The target is the core-binding (CB) domain of the tyrosine recombinase XerD from Chlamydia pneumoniae.

Target sequence: QFHTTILEQFSLFLSVDRGLCQQSIAAYRQDISSFLTISAISSPQDISQNSVYIFAEELYRRKEAETTLARRLIALKVFFLFLK

Starting nanobody, numbered sequentially along the chain: QVQLQESGGGLVQAGGSLRLSCAASGRTSSRDFMGWYRQAPGKEREFVATIFGTGPAWYADSVKGRFTISRDNAKNTVYLQMNSLKPEDTAVYYCAAFGLFRGGDVGSPAALYDYWGQGTQVTVSS

Co-folded model of the target and the binder:
């Protein structure tokens, strides 16, 4: 429930404040959904530098390319801006 | 706010080794992403290696098995050990640092790293 709510709010932010097309919004949404799931985020208080560390370690375990890591870290920066 | 200073560049014969150092000063975190990029004349700046904390590291395919990135958090320094150097490794090597909770412009791949060093020249002769 938290994931669905926050992802819908983030999608609206991307559409209204950033003017992104639906394909770009879907990509960002997928990246943040992955973060919330991998780092077991169930409330805003779970979001921390440690939750990013957990995410990066899992991407490393999955042998994700650096370009994928970079893209997802950019999505996290945008997401953290939204959470302000 | 954060300053990055590279050292250890120079001229080396093909097959040789160099170790680059990047000392960070100012406000840094032990869990920041730090990395190395390089730019040869007339080419785009390209990824070499990045490390998160002292743990996971990522490498460009062209340097895997030859280069090793490491970090000494006590000295706030990141190293790039470059072995089996090739003329194709000739470039200016830049240190970069990225922190998710630091300020800066986001939403662009070019803005991923918040801080860059001035670069150190590595020249590999055949």
């Amino acid at each position: 429930q938290f994931h669905t709510t926050i992802l819908e709010q983030f999608s609206l932010f991307l559409s209204v404040d950033r003017g992104l097309c639906q394909q770009s919004i879907a990509a960002y949404r997928q990246d943040i959904s992955s973060f919330l799931t991998i780092s077991a985020i169930s409330s805003p208080q779970d979001i921390s530098q440690n939750s990013v560390y957990i995410f990066a370690e899992e991407l490393y375990r999955r042998k994700e390319a650096e370009t994928t890591l970079a893209r997802r870290l950019i999505a996290l920066k945008v997401f953290f801006l939204f959470l302000k | 706010q954060v300053q990055l200073q590279e050292s250890g560049g120079g001229l080396v014969q093909a097959g040789g080794s160099l170790r680059l150092s990047c000392a960070a000063s100012g406000r840094t975190s032990s869990r920041d992403f730090m990395g190395w990029y390089r730019q040869a004349p007339g080419k785009e700046r390209e990824f070499v290696a990045t490390i998160f904390g002292t743990g996971p590291a990522w490498y460009a395919d062209s340097v895997k098995g030859r280069f090793t990135i490491s970090r000494d958090n006590a000295k706030n320094t990141v190293y790039l050990q470059m072995n089996s150097l090739k003329p194709e490794d000739t470039a200016v090597y830049y240190c970069a640092a990225f922190g998710l909770f630091r300020g800066g412009d986001v939403g662009s791949p070019a803005a991923l790293y918040d801080y860059w060093g001035q670069g150190t020249q590595v020249t590999v002769s055949s």

All structures and binding effects here are computed rather than measured, and they may be mistaken.

Where G55V and W58I are made together in CDR2, the nanobody's predicted affinity is preserved. Trp58 lies against the target's Ala56, Tyr60, Glu66 and Leu69 and hydrogen-bonds to the backbone of Glu64, whereas the smaller Ile58 keeps only Tyr60 and Glu66. Val55, replacing a glycine with no steady contact, reaches the target's Ala56, Glu57 and Tyr60, and the pose shifts. Gain and loss may roughly cancel, and the starting design remains the baseline.

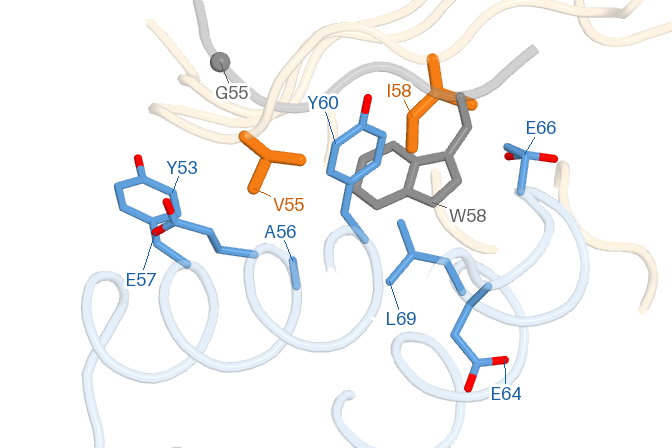
W58I and G55V near the target's Ala56, Glu57, Tyr60 and Glu66, with old side chains in gray, new ones in orange and target residues in blue. The close-ups each come from a single predicted structure, whose polar contacts are dashed; the description keeps to bonds found in a majority of the models.

For the D114E candidate, the computed verdict is inconsequential. Asp114 in CDR3 forms a salt bridge with the target's Lys77, which the longer glutamate only grazes. Keeping a negative charge nearby may be enough, or the bridge may contribute little.

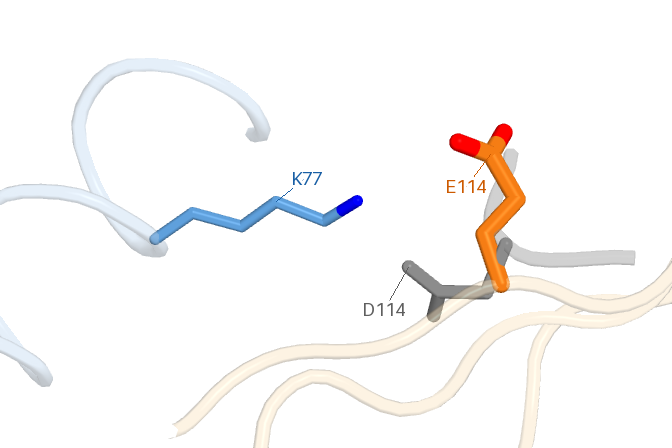
D114E beside the target's Lys77.

Should T50V, P56E and D114E be adopted, the target is expected to be held more weakly. In the baseline, the binder's Thr50 just brushes the target's Leu69, and Pro56 rests on the target's Glu57 and Tyr60. The candidate cannot be placed reliably, so its contacts are unknown. Since D114E alone is tolerated, suspicion falls on CDR2, where Glu56 would remove proline's backbone restraint and put a like charge beside the target's Glu57.

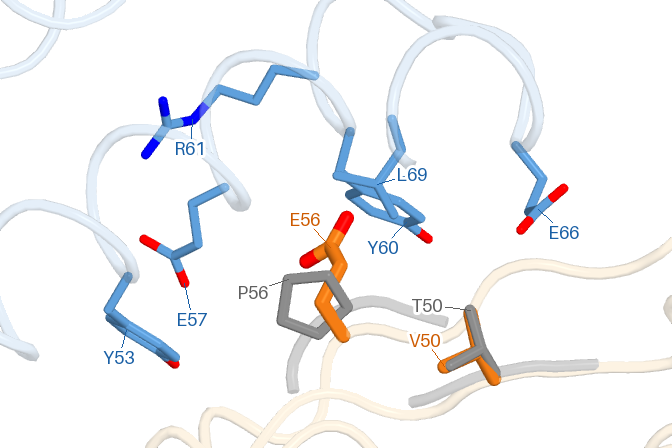
P56E and T50V laid onto the baseline's pose, near the target's Glu57, Tyr60 and Leu69.

What S29L with D32I does to predicted binding, relative to the baseline, is reduce it. In CDR1, Ser29 hydrogen-bonds to the target's Gln49, while Asp32 has no consistent partner. No dependable pose emerges, so it is only an inference that making both side chains hydrophobic suits the neighborhood of that polar amide poorly.

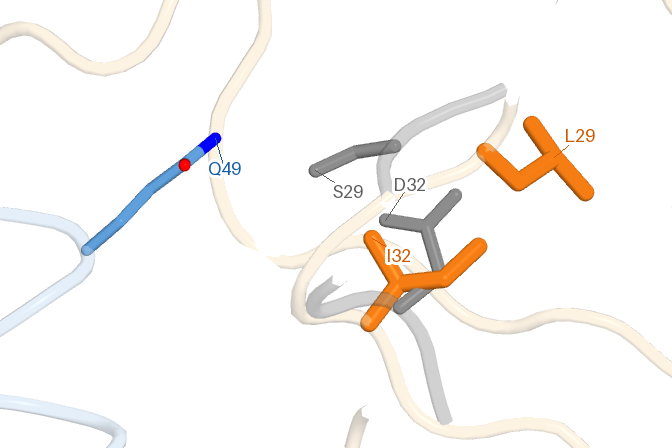
S29L and D32I with the target's Gln49.

With P56F, G107M and D114W, engagement with the target likely fades. The candidate gives up the proline lying on the target's Glu57 and Tyr60 and the charge paired with Lys77, and it adds bulk at a CDR3 glycine that has no stable contact. Its placement is too uncertain to say which change matters most.

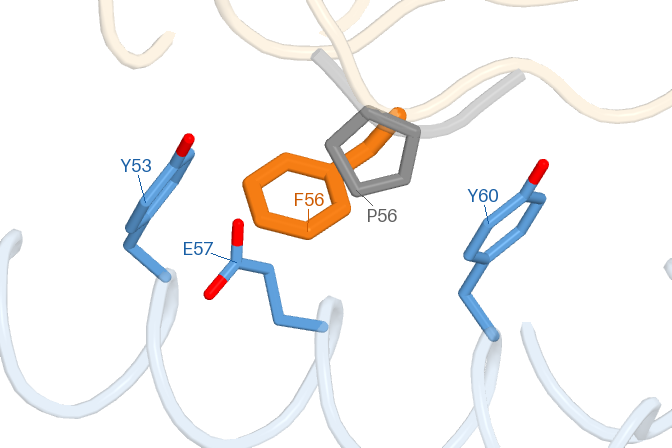
P56F laid onto the baseline's pose, beside the target's Tyr53, Glu57 and Tyr60.

Where W58I is made alone, the modelled affinity slips. There is no trustworthy pose, but isoleucine can supply neither the indole's broad face nor its NH, the likely donor to the backbone of the target's Glu64. The same substitution is neutral alongside G55V, which suggests that Val55 compensates there.

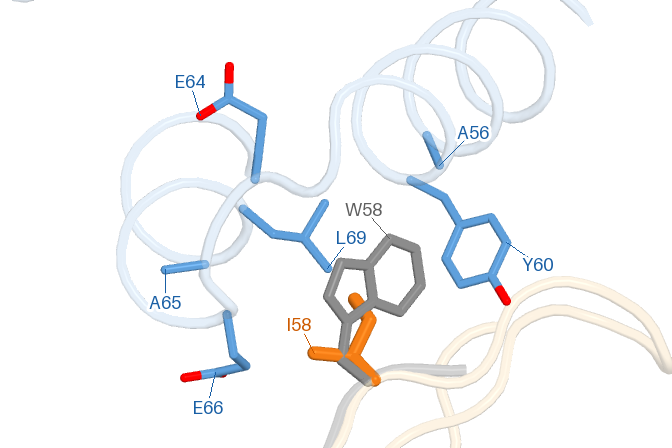
W58I superimposed on the baseline's pose, among the target's Ala56, Tyr60, Glu64, Glu66 and Leu69.

The predicted verdict on W58A with S108W is detrimental. Alanine strips away nearly all of the side chain that covers the target's Tyr60 and Leu69, while Ser108 in CDR3 has no regular contact to lose. The complex is again uncertain. Losing Trp58 is the simplest explanation, though the new tryptophan could also interfere.

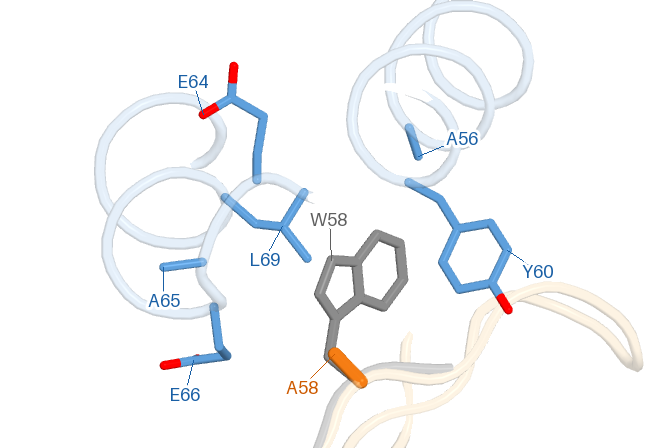
W58A laid onto the baseline's pose, with the target's Ala56, Tyr60, Glu64, Glu66 and Leu69.

Should W58F, F98M and F101Y be adopted, the target is predicted to be held about as tightly. Phe58 retains only the target's Tyr60. In CDR3, Met98 covers the target's Leu73 and Lys77 as phenylalanine does, and Tyr101 keeps Gln49 but lets go of Ser48 and Phe80. New contacts may offset the losses, with the binder's Phe33 reaching the target's Val52, and Arg102 reaching the target's Ile47 and Pro44 backbone. The baseline is unchanged.

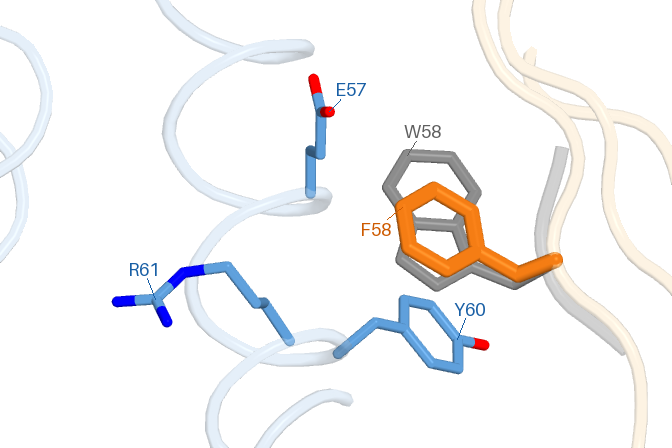
W58F near the target's Glu57, Tyr60 and Arg61, with the old binder laid onto the new pose.

What R31I does to computed binding is improve it greatly. Arg31 in CDR1 leans on the target's Gln49 and hydrogen-bonds to Asn50, yet Ile31 hardly reaches Gln49, so its own contacts do not explain the gain. The effect appears indirect: the binder's Asp32 takes over from Ser29 in bonding to Gln49, and the backbone of Leu112 gains a hydrogen bond to the target's Lys77. Removing the long, charged side chain may let the loops settle more favorably. This candidate becomes the baseline.

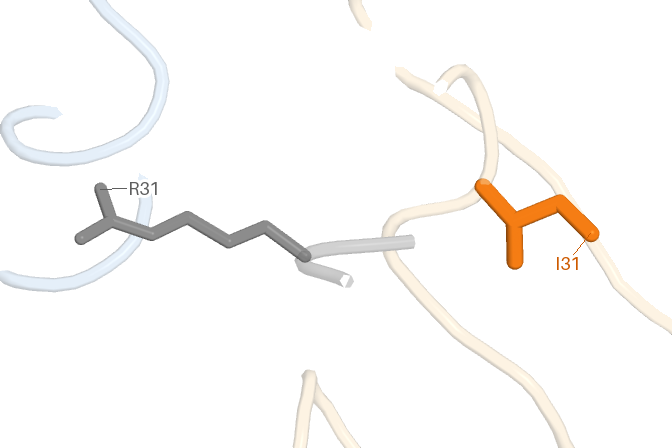
R31I with the old binder laid onto the new pose and no target residue close enough to be drawn.

With F101L and L112V in CDR3, engagement likely remains steady. In the new baseline, Phe101 spans the target's Ile47, Ser48, Gln49, Val52 and Phe80, and leucine still holds Ile47, Ser48 and Phe80. Val112 preserves the packing on the target's Ala70, Leu73 and Ile74, along with the backbone bond to Lys77. These smaller hydrophobic residues seem adequate, but they are not carried forward.

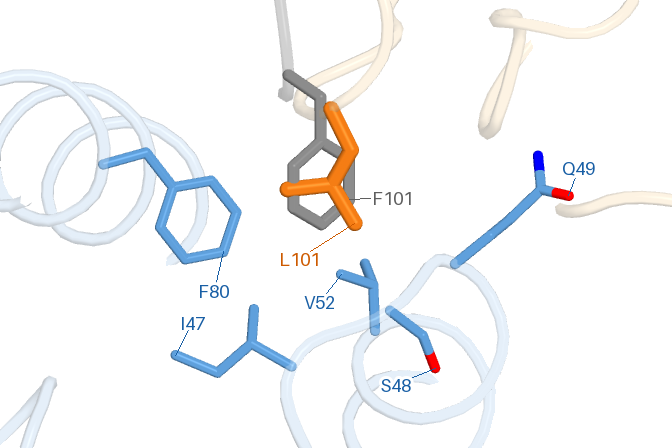
F101L among the target's Ile47, Ser48, Gln49, Val52 and Phe80.

Where F98Y and F101I are made, predicted affinity drops. Tyr98 sits on the target's Leu73 just as Phe98 does, and Ile101 loses only the target's Ile47, so the contacts explain little. A hydroxyl in a nonpolar spot could be costly, as could a β-branched side chain at 101, but the pair leaves this unresolved.

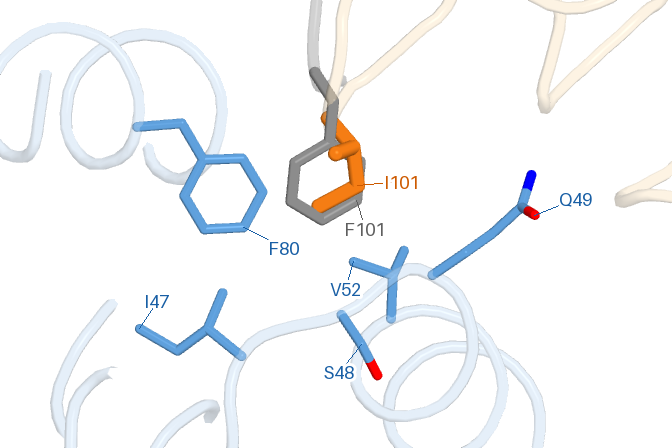
F101I with the target's Ile47, Ser48, Gln49, Val52 and Phe80.

For F52Y with F98Y, the computed verdict is strongly detrimental. Tyr52 in CDR2 keeps phenylalanine's contacts with the target's Val52 and Tyr53 and even adds a hydrogen bond to the Gln49 backbone, while Tyr98 stays on the target's Leu73. Taking hydroxyls out of water may cost more than that bond repays. Both candidates carrying Tyr98 fare worse, though neither isolates it.

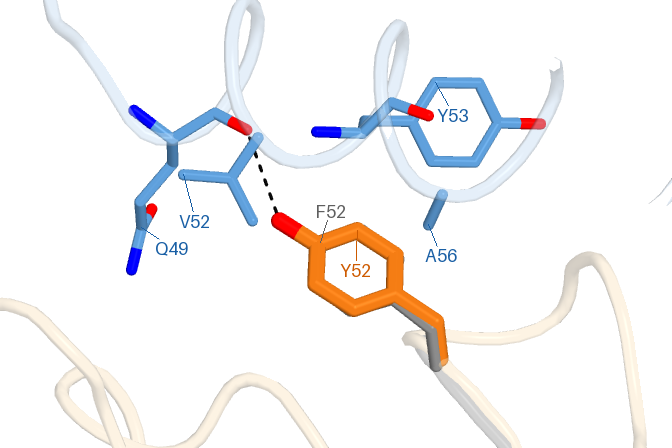
F52Y beside the target's Gln49, Val52, Tyr53 and Ala56.

Should F52T be adopted, the target is expected to be held equally tightly. Threonine keeps the target's Tyr53 but loses Val52. Its neighbors on the binder seem to make up the difference, as Thr54 settles against Tyr53 and the Asp32 backbone hydrogen-bonds to it. The ring at binder position 52 thus looks dispensable, although the baseline stays as it is.

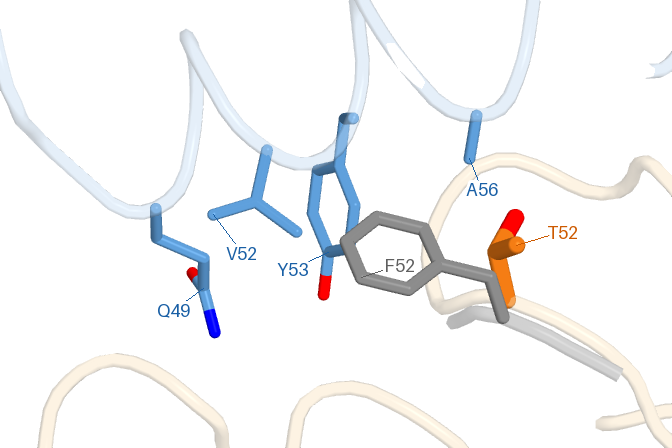
F52T beside the target's Gln49, Val52, Tyr53 and Ala56.

What D32L with R102K does to modelled binding is reduce it sharply. Leu32 trades aspartate's hydrogen bond to the target's Gln49 for packing on Gln49 and Val52, and the binder's Phe101 comes away from the target's Ile47, Ser48 and Val52. Arg102 only skims the target's Lys84, and lysine there finds no steady partner. Leu32 is the likelier cause, perhaps by crowding Phe101, but it is not tested alone.

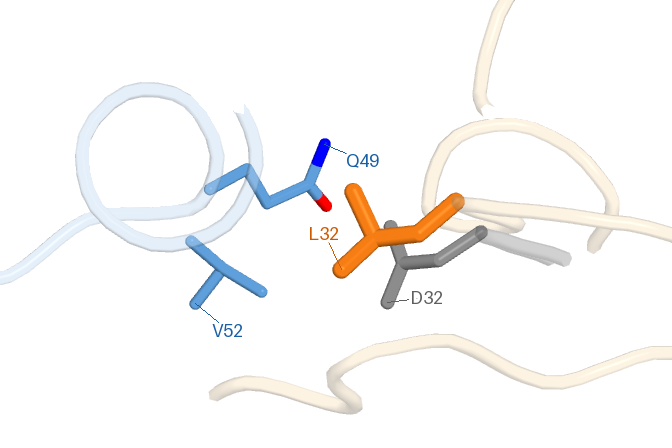
D32L with the target's Gln49 and Val52.

With F98L and L100F, engagement with the target likely intensifies. The pair effectively moves an aromatic ring along CDR3. Position 98 shifts its contact from the target's Leu73 to Lys77, while Phe100 occupies the same target patch as Leu100, formed by Val52, Leu73, Leu76, Lys77 and Phe80. The binder's Asp32, Phe33 and Phe52 also gain packing on the target's Gln49, Leu69 and Ala56, respectively, suggesting a snugger overall fit. Both substitutions enter the baseline.

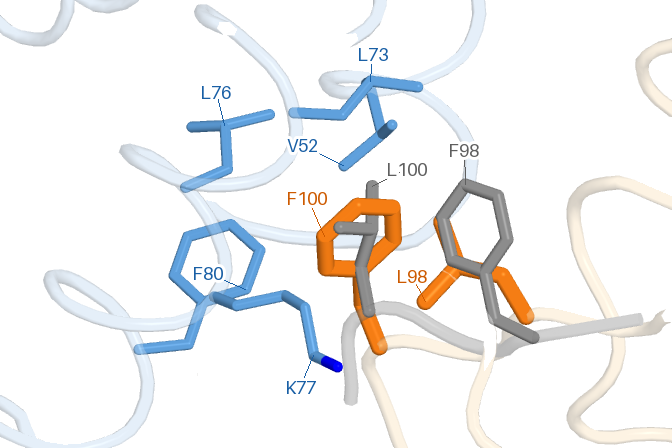
L100F and F98L against the target's Val52, Leu73, Leu76, Lys77 and Phe80.

Where F33W and D105G are made, the computed affinity falls. Trp33 in CDR1 keeps phenylalanine's hold on the target's Leu69 and Leu73 and adds Ala56. Position 105 in CDR3 merely swaps a glancing contact with the target's Lys84 for one with Lys77. The contacts do not account for the loss, though the indole may be too bulky or the glycine may loosen the loop.

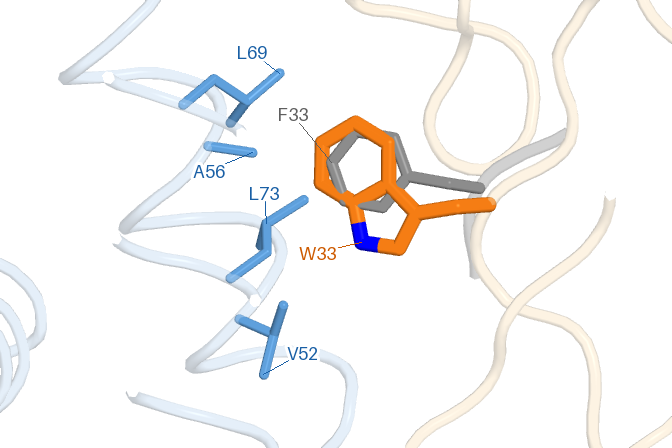
F33W among the target's Val52, Ala56, Leu69 and Leu73.

The predicted verdict on F52T, F100L and G107T together is beneficial. Thr52 keeps the target's Tyr53 while releasing Val52 and Ala56, the restored Leu100 covers the same patch as Phe100, and Thr107 loses glycine's faint touch on the target's Lys77. Meanwhile, the backbones of the binder's Ser29 and Ile31 gain hydrogen bonds to the target's Gln49, and Thr54 meets Tyr53. Better seating of CDR1 and CDR2 may be responsible, but no single substitution can take the credit, and F52T alone is neutral on an earlier baseline. All three are carried forward.

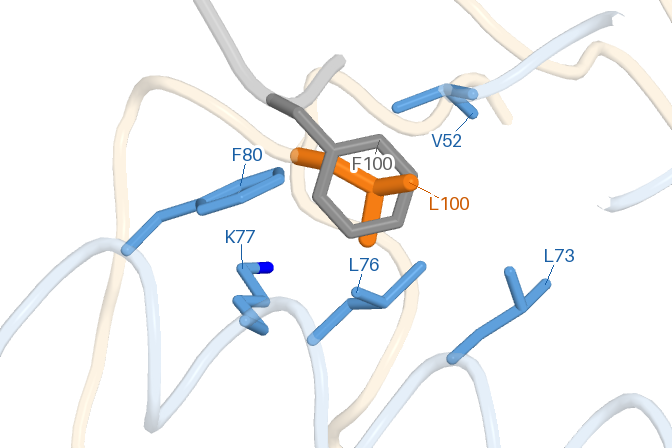
F100L against the target's Val52, Leu73, Leu76, Lys77 and Phe80.

Should D32V, L100M and V106L be adopted, the target is predicted to be held more weakly. Val32 touches the target's Gln49 and Tyr53 but forfeits the hydrogen bond to Gln49. Met100 leaves the target's Leu73, Leu76 and Lys77 for Ser48 and Gln49, apparently displacing the binder's Phe101 from those residues and from Val52. Leu106 moves from the target's Ile74 and Lys77 to Arg18 and Val78, with a backbone bond to Tyr28. The new contacts seem not to repay the disruption.

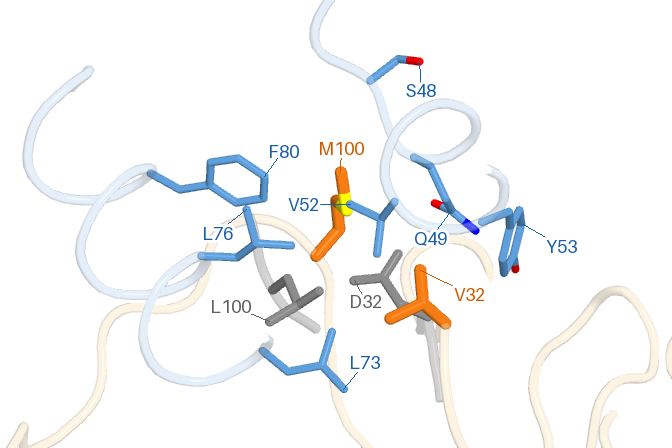
L100M and D32V near the target's Ser48, Gln49, Val52, Tyr53, Leu73 and Phe80.

The best design overall is therefore the baseline that differs from the start by R31I, F52T, F98L and G107T. It is predicted to bind far better than the starting nanobody, and its interface is modelled with confidence.

Final sequence: QVQLQESGGGLVQAGGSLRLSCAASGRTSSIDFMGWYRQAPGKEREFVATITGTGPAWYADSVKGRFTISRDNAKNTVYLQMNSLKPEDTAVYYCAALGLFRGGDVTSPAALYDYWGQGTQVTVSS

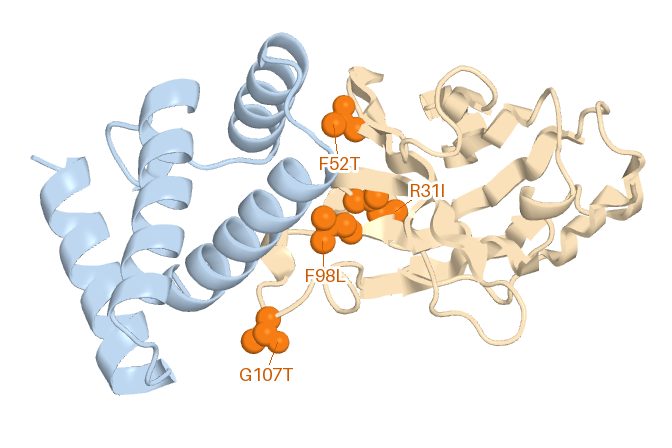
The whole final complex, with the target in pale blue, the binder in pale orange and the side chains that differ from the start as orange spheres.

The predictions favor a binder that covers this target's helical face with well-fitted hydrophobic side chains. Leucine or phenylalanine at binder positions 100 and 101 serves the patch around the target's Val52 and Phe80. Beside it, the binder's Phe33 covers Leu69 and Leu73, its Leu98 rests on Lys77, and leucine or valine at 112 meets Ala70 and Ile74. Near the target's Tyr60, the preference is for Pro56 and a large aromatic at 58, where tryptophan also bonds to the target's backbone.

The favored polar contacts center on the target's Gln49, met by Asp32 and the CDR1 backbone, and on its Lys77, met by Asp114 and the CDR3 backbone. Isoleucine in place of arginine at binder position 31 gives the clearest predicted gain from a single substitution, and a small threonine suffices at 52.

The predictions argue against shrinking Trp58 to an aliphatic residue without compensation nearby. With less certainty, because these changes come in combinations, they also disfavor hydrophobic replacements for Asp32, tyrosine at 52 or 98, replacement of Pro56, and changes that pull Phe101 away from the target's Ser48 and Val52 together. Added contacts alone are a poor guide here, since several candidates gain them and are still predicted to bind more weakly.